# Shaping a nanobody against ribonuclease VapC

A leucine on a helix of ribonuclease VapC marks the site studied here. Together with a methionine and another leucine, it forms a greasy patch ringed by charged side chains. All structures and binding outcomes below come from computation, not experiment.

Target sequence: MIFVDSNVAIDALDPDSPFHGWAQDRLADALDGGVFFNHIVVAELAARAISVEELQRMLDLLRIPVEPLTDEVAFRAGQAFKAWIRNGGRRGALLPDFVIGAHASVNGARVLTRDPRRFRSYFPELDLILPEPTND

Starting nanobody sequence: QVQLQESGGGLVQAGGSLRLSCAASGSISSNDVLGWYRQAPGKQRELVAHSLNGHLINYADSVKGRFTISRDNAKNTVYLQMNSLKPEDTAVYYCNAYKLFPGDRGPDYWGQGTQVTVSS

Folding the sequences together gives this model.
Amino acid sequence: MIFVDSNVAIDALDPDSPFHGWAQDRLADALDGGVFFNHIVVAELAARAISVEELQRMLDLLRIPVEPLTDEVAFRAGQAFKAWIRNGGRRGALLPDFVIGAHASVNGARVLTRDPRRFRSYFPELDLILPEPTND
Amino acid sequence: QVQLQESGGGLVQAGGSLRLSCAASGSISSNDVLGWYRQAPGKQRELVAHSLNGHLINYADSVKGRFTISRDNAKNTVYLQMNSLKPEDTAVYYCNAYKLFPGDRGPDYWGQGTQVTVSS
């Protein structure tokens, strides 16, 4: 089971991304083993959409199931946020990174991402699927 | 400016096959989402299939496993292979093109439609 991060989903939809080919290949490989994300990722995709209709077209093309958040995921996210504040993080809203990392961790999922920094500090248990480095 | 021309519709018996073609005039690139919609009498137009650059492909549940979308970028053409046709597949089929990214979305482009009739 693979959790798909927003940056990979965006790359798969954006032919101008230097990671476009990699993202599409990784999604094609992952569909047989099960993929998912959540509405936090959908909200990050929506920041690139100009309308709800465009967001729906993006989601239709990706074909990635949206899994609901659970109390267990929320608890793990809250604990990551608490640790981040204790380590000197600014007080404020809970960061999307904690919810995304918590959802992947609770479900025992691997994470398909371009940005390992989102996960390594507070979710070191996650197995990350990363691209090869690019010169772009 | 893009113009789309469908062909390949017709009358076929249930269980039969048809292949629709949609030739695009003007600039179609790998950035364009190409697809097929259909409209049966008295119903709303519905998505059948669409594809970004041939790698991201989505089908309506009602046609999944029976229909295959493909594109030939050299010929500027998108195809819909329709197998195991059922009477409920009877509709006018429309070719469609639009862009997601980057910022120049423009309007959707639509073909004139081609009739597909599946007899029982």

Numbering runs sequentially along each chain, not by an antibody scheme. The central leucine is target Leu13, and its companions are Met58 and Leu61. The nanobody covers them with Val33 from its CDR1 loop, His50, Leu52 and Leu56 from CDR2, and Leu100 and Phe101 from CDR3. Each variant mutates the best nanobody so far, called the reference, and is compared with it.

## Variant 1: Tyr55, Val57, Trp100

Tyrosine in place of His55, valine in place of Ile57 and tryptophan in place of Leu100 are predicted to impair binding severely. In the reference, Leu100 fits against target Leu13, Glu54 and Met58. Tryptophan may be too bulky there, but the variant yields no reliable complex in which to check.

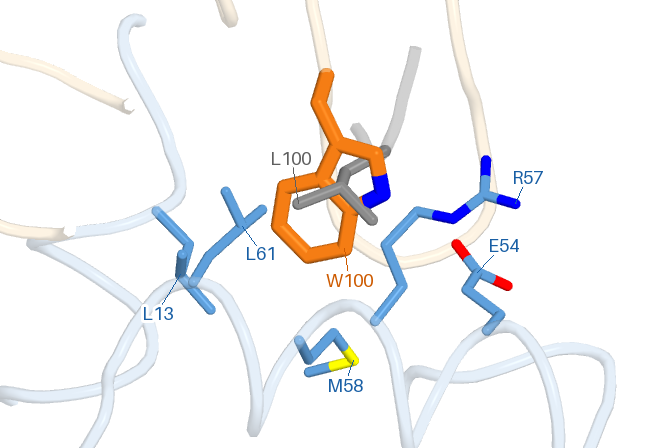
Tryptophan (orange) in place of Leu100 (gray), with target residues including Leu13, Glu54 and Met58 in blue. Each close-up shows one of several predicted models, with close polar atoms joined by dashes; the discussion ignores those that don't recur across predictions.

## Variant 2: Lys53, Ile56, Phe98

With lysine in place of Asn53, isoleucine in place of Leu56 and phenylalanine in place of Tyr98, predicted binding is much weaker, and the nanobody's placement is uncertain. Asn53 hydrogen-bonds to target His20 and Gln24, which a long, charged lysine may not manage. Isoleucine also reshapes the surface facing target Ala12, Leu13 and Leu61.

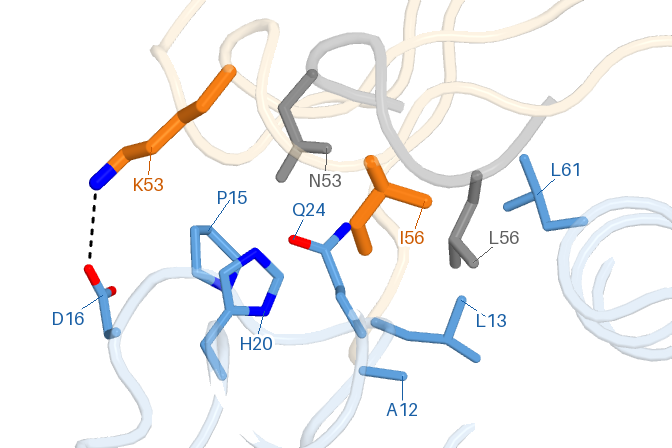
Isoleucine in place of Leu56 and lysine in place of Asn53, near target Leu13, His20 and Gln24.

## Variant 3: Ile31, Pro56, Gln101

The variant with isoleucine in place of Asn31, proline in place of Leu56 and glutamine in place of Phe101 greatly underperforms in silico. No dependable binding geometry emerges. Leu56 and Phe101 both cover target Leu13, so a short, rigid proline and a polar glutamine plausibly leave the patch poorly buried.

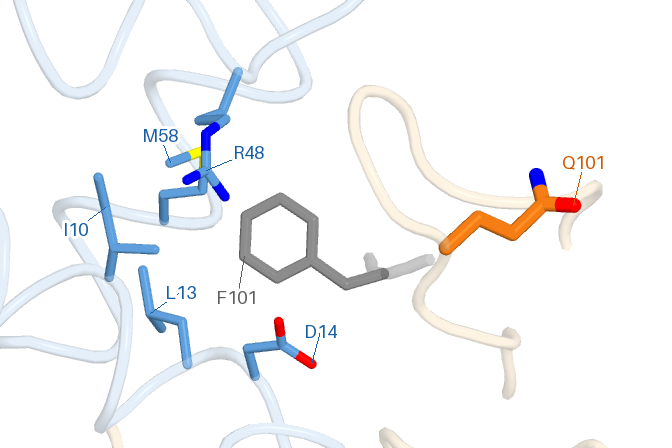
Glutamine in place of Phe101, overlaid on the reference pose near target Leu13, Arg48 and Met58.

## Variant 4: Thr55, Asp105, Tyr108

Threonine in place of His55, aspartate in place of Arg105 and tyrosine in place of Asp108 make predicted binding far weaker, with no convincing complex. The reference has salt bridges from Arg105 to target Glu54 and from Asp108 to target Arg57. Neither pairing is now possible, and Asp105 may repel the glutamate.

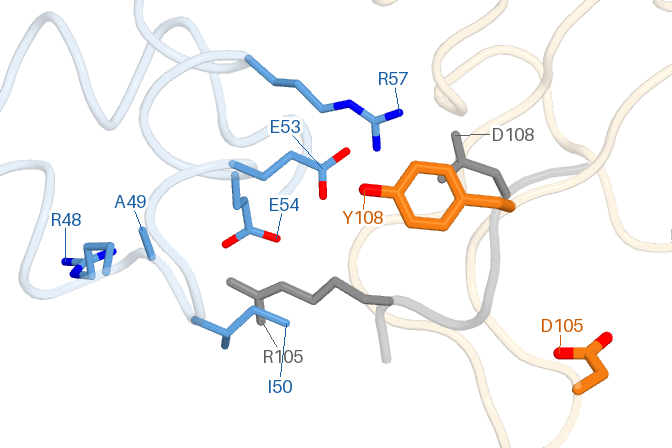
Aspartate in place of Arg105 and tyrosine in place of Asp108, overlaid on the reference pose near target Glu54 and Arg57.

## Variant 5: Leu33, Arg98, Gln99

Given leucine in place of Val33, arginine in place of Tyr98 and glutamine in place of Lys99, the nanobody is predicted to bind much more weakly. Its position is unresolved. Tyr98 rests on target Arg57, so arginine could bring like charges together, while the larger Leu33 might crowd target Leu61.

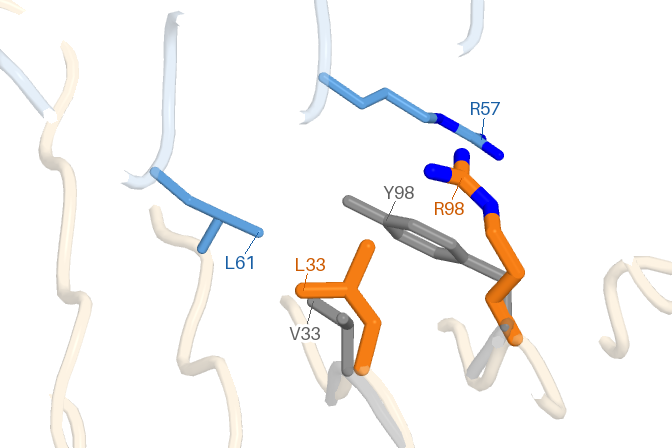
Arginine in place of Tyr98 and leucine in place of Val33, overlaid on the reference pose near target Arg57 and Leu61.

## Variant 6: Arg31, Ser102

Arginine in place of Asn31 and serine in place of Pro102 are predicted to improve binding. Arg31 keeps the contact with target Pro15 and adds a salt bridge to Asp16, while Ser102 has no steady partner. Elsewhere, Asn96 gains a hydrogen bond to target Arg57, and Phe101 a backbone hydrogen bond to target Glu54, although bonds to target Arg48 and Arg63 disappear. Neither mutation can be credited alone. Both enter the new reference.

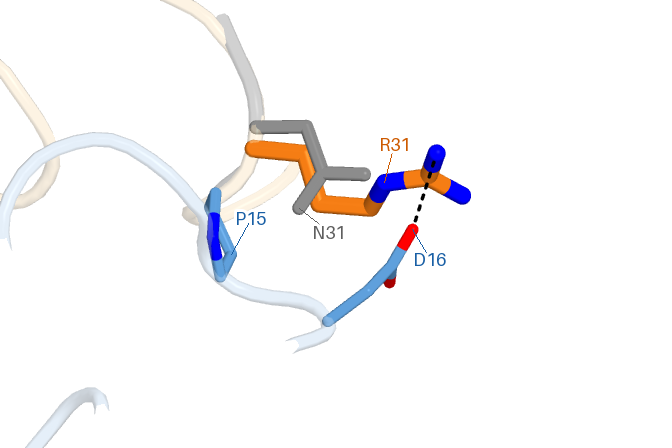
Arginine in place of Asn31, beside target Pro15 and Asp16.

## Variant 7: Thr57, Leu98

With threonine in place of Ile57 and leucine in place of Tyr98, the design underperforms heavily in silico. Leu98 still touches target Arg57, and Thr57 gives up only a glancing contact with target Arg63. Asn53 loses its bond to target Gln24, but Asn58 gains bonds to the target backbone. These modest shifts do not explain so large a drop.

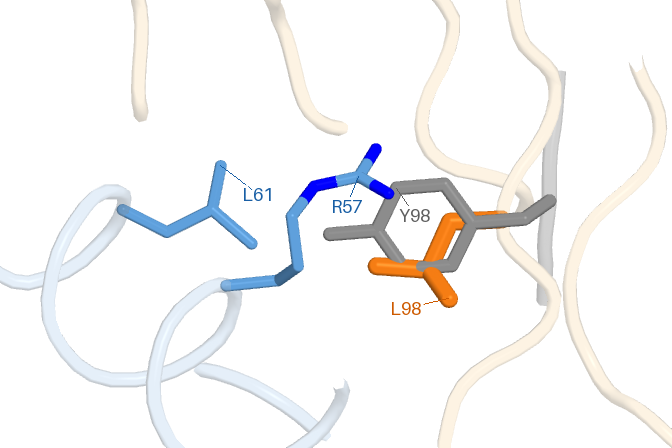
Leucine in place of Tyr98, beside target Arg57 and Leu61.

## Variant 8: Phe100, Ser101

Phenylalanine in place of Leu100 and serine in place of Phe101 are predicted to impair binding sharply, leaving no trustworthy arrangement. In the reference, Phe101 nestles among target Ile10, Leu13, Asp14, Arg48 and Met58. Serine is probably too small and polar for that space, and a ring one position earlier apparently does not compensate.

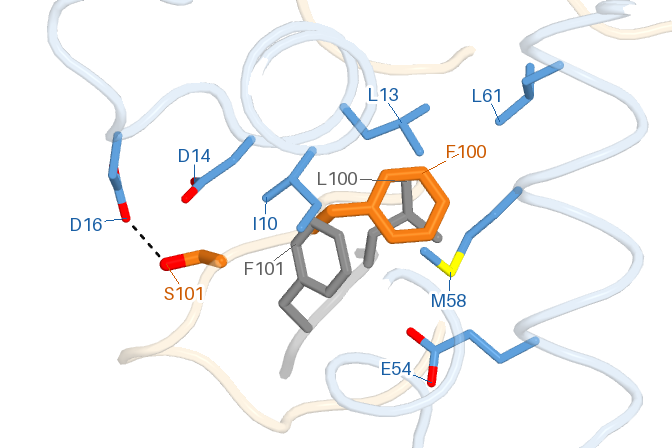
Phenylalanine in place of Leu100 and serine in place of Phe101, near target Ile10, Leu13 and Met58.

## Variant 9: Leu33, Tyr52, Phe53

Leucine in place of Val33, tyrosine in place of Leu52 and phenylalanine in place of Asn53 give far weaker predicted binding and an ill-defined complex. The original residues meet target Leu61, Leu13 and the His20–Gln24 pair, respectively. All three replacements are larger, which suggests crowding, and phenylalanine lacks asparagine's hydrogen-bonding groups.

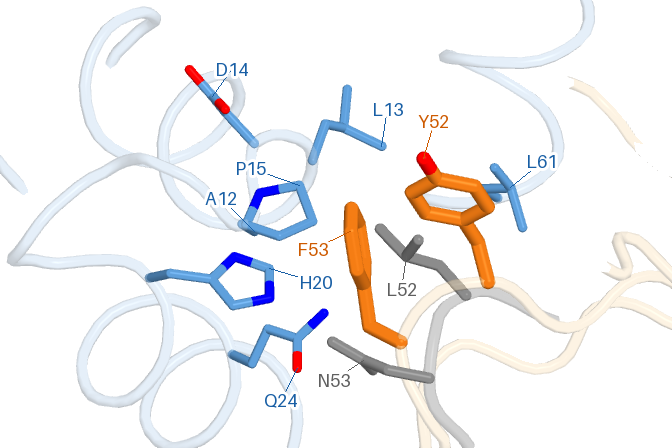
Tyrosine in place of Leu52 and phenylalanine in place of Asn53, overlaid on the reference pose near target Leu13, His20 and Gln24.

## Variant 10: Gly31, Glu54

Glycine in place of Arg31 and glutamate in place of Gly54 leave predicted binding about unchanged. Gly31 only grazes target Pro15 and cannot bridge to Asp16, while the new glutamate finds no lasting partner. The salt bridge therefore seems dispensable, unless the second mutation offsets its loss. Neither mutation is kept.

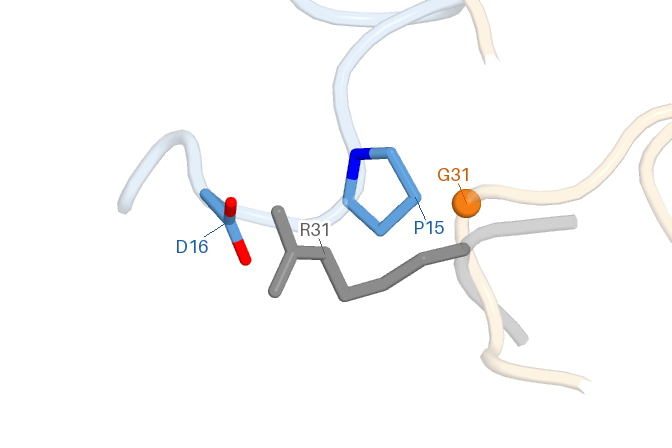
Glycine in place of Arg31, beside target Pro15 and Asp16.

## Variant 11: Gln52, Asp57, Trp98

A nanobody with glutamine in place of Leu52, aspartate in place of Ile57 and tryptophan in place of Tyr98 is predicted to bind far more weakly. It cannot be placed with confidence. Polar glutamine may be a poor substitute for Leu52 against target Leu13, though either other mutation could contribute.

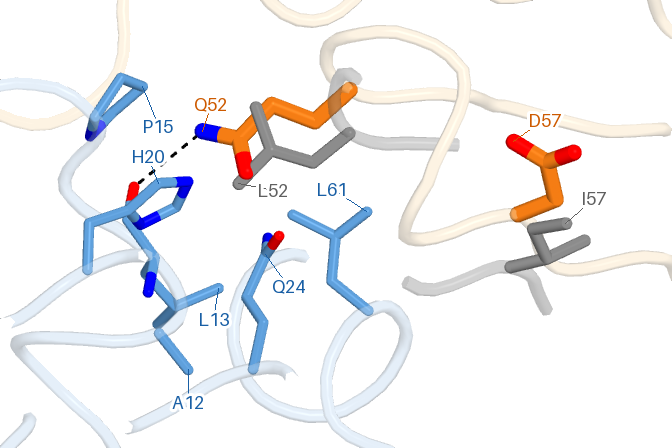
Glutamine in place of Leu52 and aspartate in place of Ile57, with target Ala12, Leu13 and Leu61.

## Variant 12: Ile33, Pro54, Val55

With isoleucine in place of Val33, proline in place of Gly54 and valine in place of His55, the variant outperforms the reference in silico. Ile33 reaches target Arg57 as well as Leu61. Whereas His55 lies on target Gln24, Val55 meets Ala28 and forms a backbone hydrogen bond to Arg63. Pro54 makes no steady contact but may stiffen CDR2.

Leu56 also gains target Leu13 and Leu62, and Ser30 gains target Pro15, while Asn53 loses its bond to target His20. Broader nonpolar packing is a plausible explanation, but the credit belongs to the set. All three mutations carry forward.

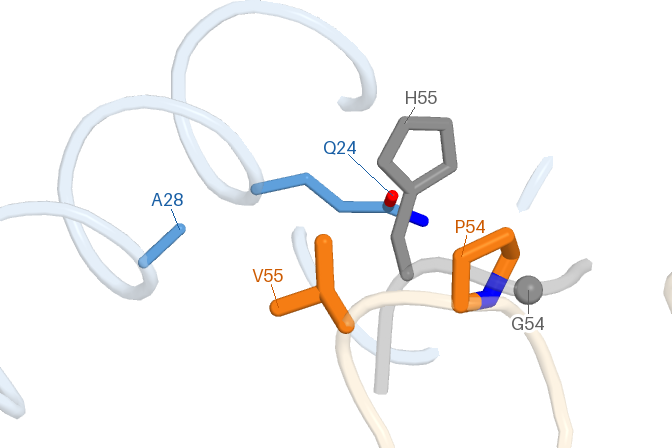
Valine in place of His55 and proline in place of Gly54, near target Gln24 and Ala28.

## Variant 13: Met50, Ser55, Ser100

Methionine in place of His50 and serine in place of both Val55 and Leu100 are predicted to impair binding greatly, with no clear docking arrangement. Val55 covers target Ala28, and Leu100 covers target Leu13 and Glu54. Two small polar side chains would probably bury much less of these surfaces.

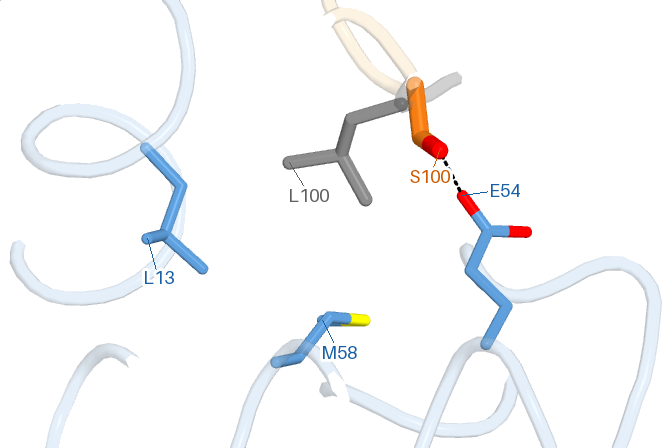
Serine in place of Leu100, near target Leu13, Glu54 and Met58.

## Variant 14: Leu57, Gln96, Ile106

With leucine in place of Ile57, glutamine in place of Asn96 and isoleucine in place of Gly106, predicted binding is much weaker. The longer Gln96 may miss the hydrogen bond to target Arg57, and Ile106 may strain CDR3 where glycine just brushes target Ile50. Without a reliable complex, the cause stays open.

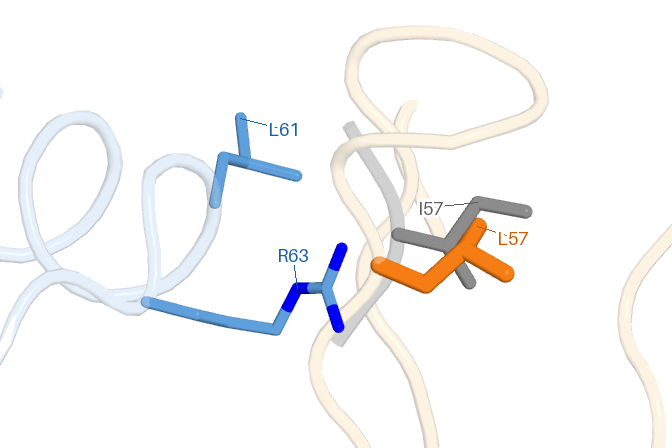
Leucine in place of Ile57, overlaid on the reference pose near target Leu61 and Arg63.

## Variant 15: Glu56, Gly58, Ile100

The combination of glutamate in place of Leu56, glycine in place of Asn58 and isoleucine in place of Leu100 underperforms badly in silico, and its orientation is uncertain. Leu56 sits among target Leu13, Leu61 and Leu62, where burying a charge is probably costly. Glycine also removes the side chain that meets target Asp60.

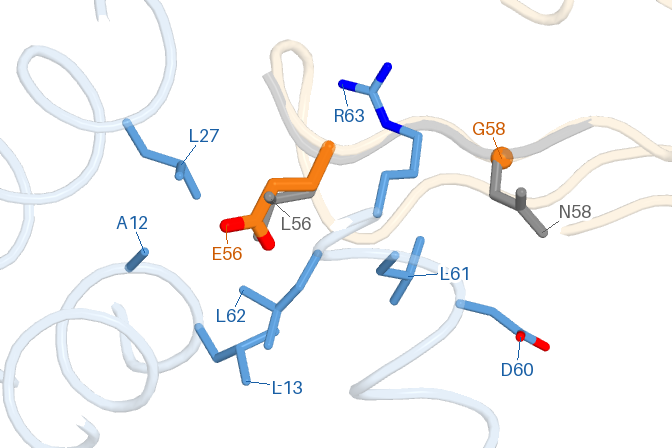
Glutamate in place of Leu56 and glycine in place of Asn58, overlaid on the reference pose near target Leu13, Asp60, Leu61 and Leu62.

## Variant 16: Tyr50, Asp53, Leu101

Tyrosine in place of His50, aspartate in place of Asn53 and leucine in place of Phe101 yield a nanobody predicted to bind much more weakly. Tyr50 adds a contact with target Arg57, and position 53 stays marginal. Leu101 keeps target Leu13, Arg48 and Met58 but loses Asp14, while Leu56 slips off target Leu13 and Leu62. Looser central packing may outweigh the contacts gained, including those of Arg105 with target Arg48 and Glu54.

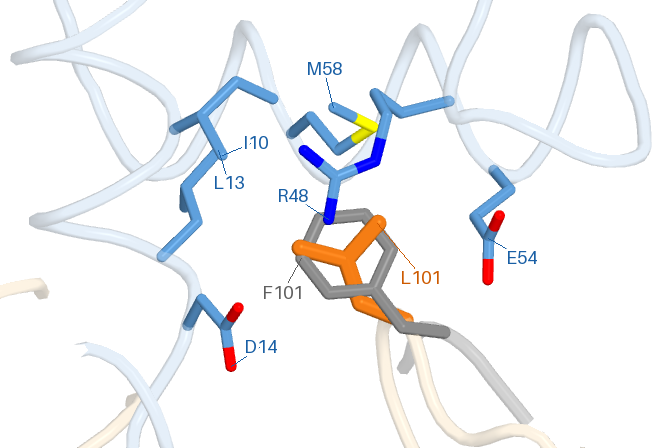
Leucine in place of Phe101, near target Leu13, Asp14, Arg48 and Met58.

## Variant 17: Met51, Ser55, Val101

Methionine in place of Ser51, serine in place of Val55 and valine in place of Phe101 weaken predicted binding markedly, and no credible complex results. Valine is nonpolar but probably too short to span target Leu13, Arg48 and Met58 as the ring does. Ser55 may also cover target Ala28 less well.

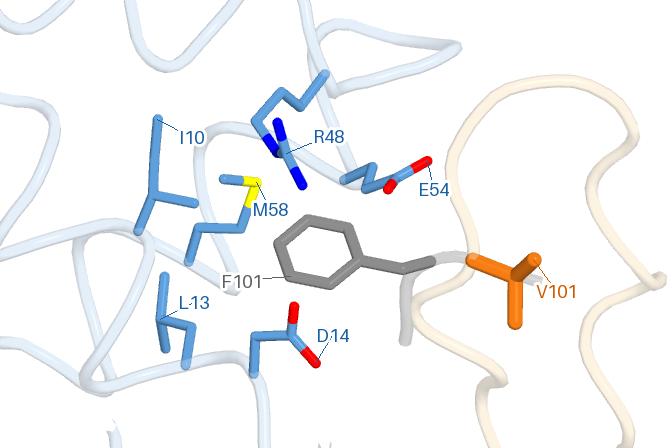
Valine in place of Phe101, near target Leu13, Arg48 and Met58.

## Variant 18: His98, Lys100, Ala106

Histidine in place of Tyr98, lysine in place of Leu100 and alanine in place of Gly106 are predicted to impair binding severely, leaving the geometry unsettled. Tyr98 hydrogen-bonds to target Glu54, which the shorter histidine may not reach. Lysine could pair with that glutamate, but would also bring a charge close to target Leu13.

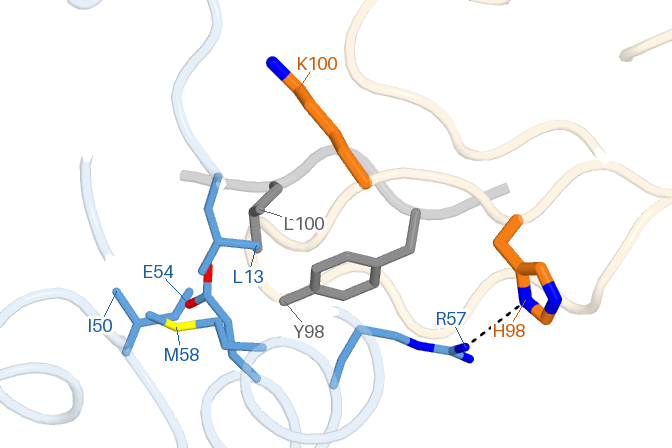
Lysine in place of Leu100 and histidine in place of Tyr98, near target Leu13, Glu54 and Arg57.

## The final design

The best design is variant 12, carrying Arg31, Ile33, Pro54, Val55 and Ser102. It is predicted to bind more tightly than the starting nanobody, with moderate confidence in the modelled interface.

Final sequence: QVQLQESGGGLVQAGGSLRLSCAASGSISSRDILGWYRQAPGKQRELVAHSLNPVLINYADSVKGRFTISRDNAKNTVYLQMNSLKPEDTAVYYCNAYKLFSGDRGPDYWGQGTQVTVSS

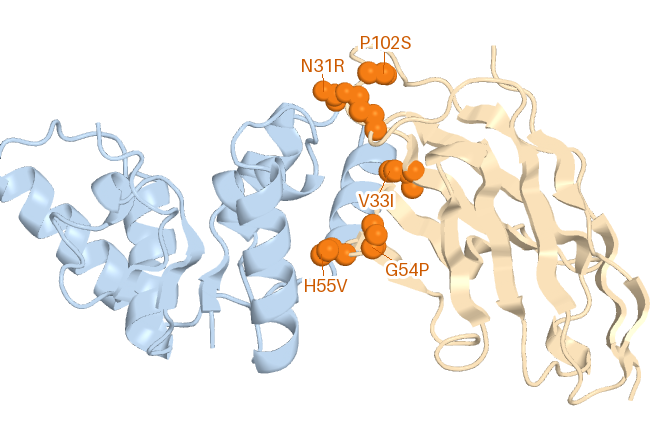
The whole final complex, with VapC pale blue, the nanobody pale orange and side chains that differ from the start as orange spheres.

## What VapC wants from a binder

Because every variant combines mutations, preferences at single positions remain inferences. At the centre, the predictions favor nonpolar cover for target Leu13: leucines at nanobody positions 52, 56 and 100, and phenylalanine at 101. Ile33 and His50 extend the cover over target Leu61, and Val55, following Pro54, reaches target Ala28.

At the rim, the favored design pairs Tyr98 with target Glu54 and Arg57, and both Asn96 and Asp108 with that same arginine. The CDR2 backbone bonds to target Arg63. Arg31 complements target Asp14 and Asp16, though this position appears more tolerant.

The predictions argue against charged or polar replacements for the central leucines, a smaller side chain at 101, and like charges facing target Glu54 or Arg57. They favor keeping the size and shape of the central side chains while refining the packing around them.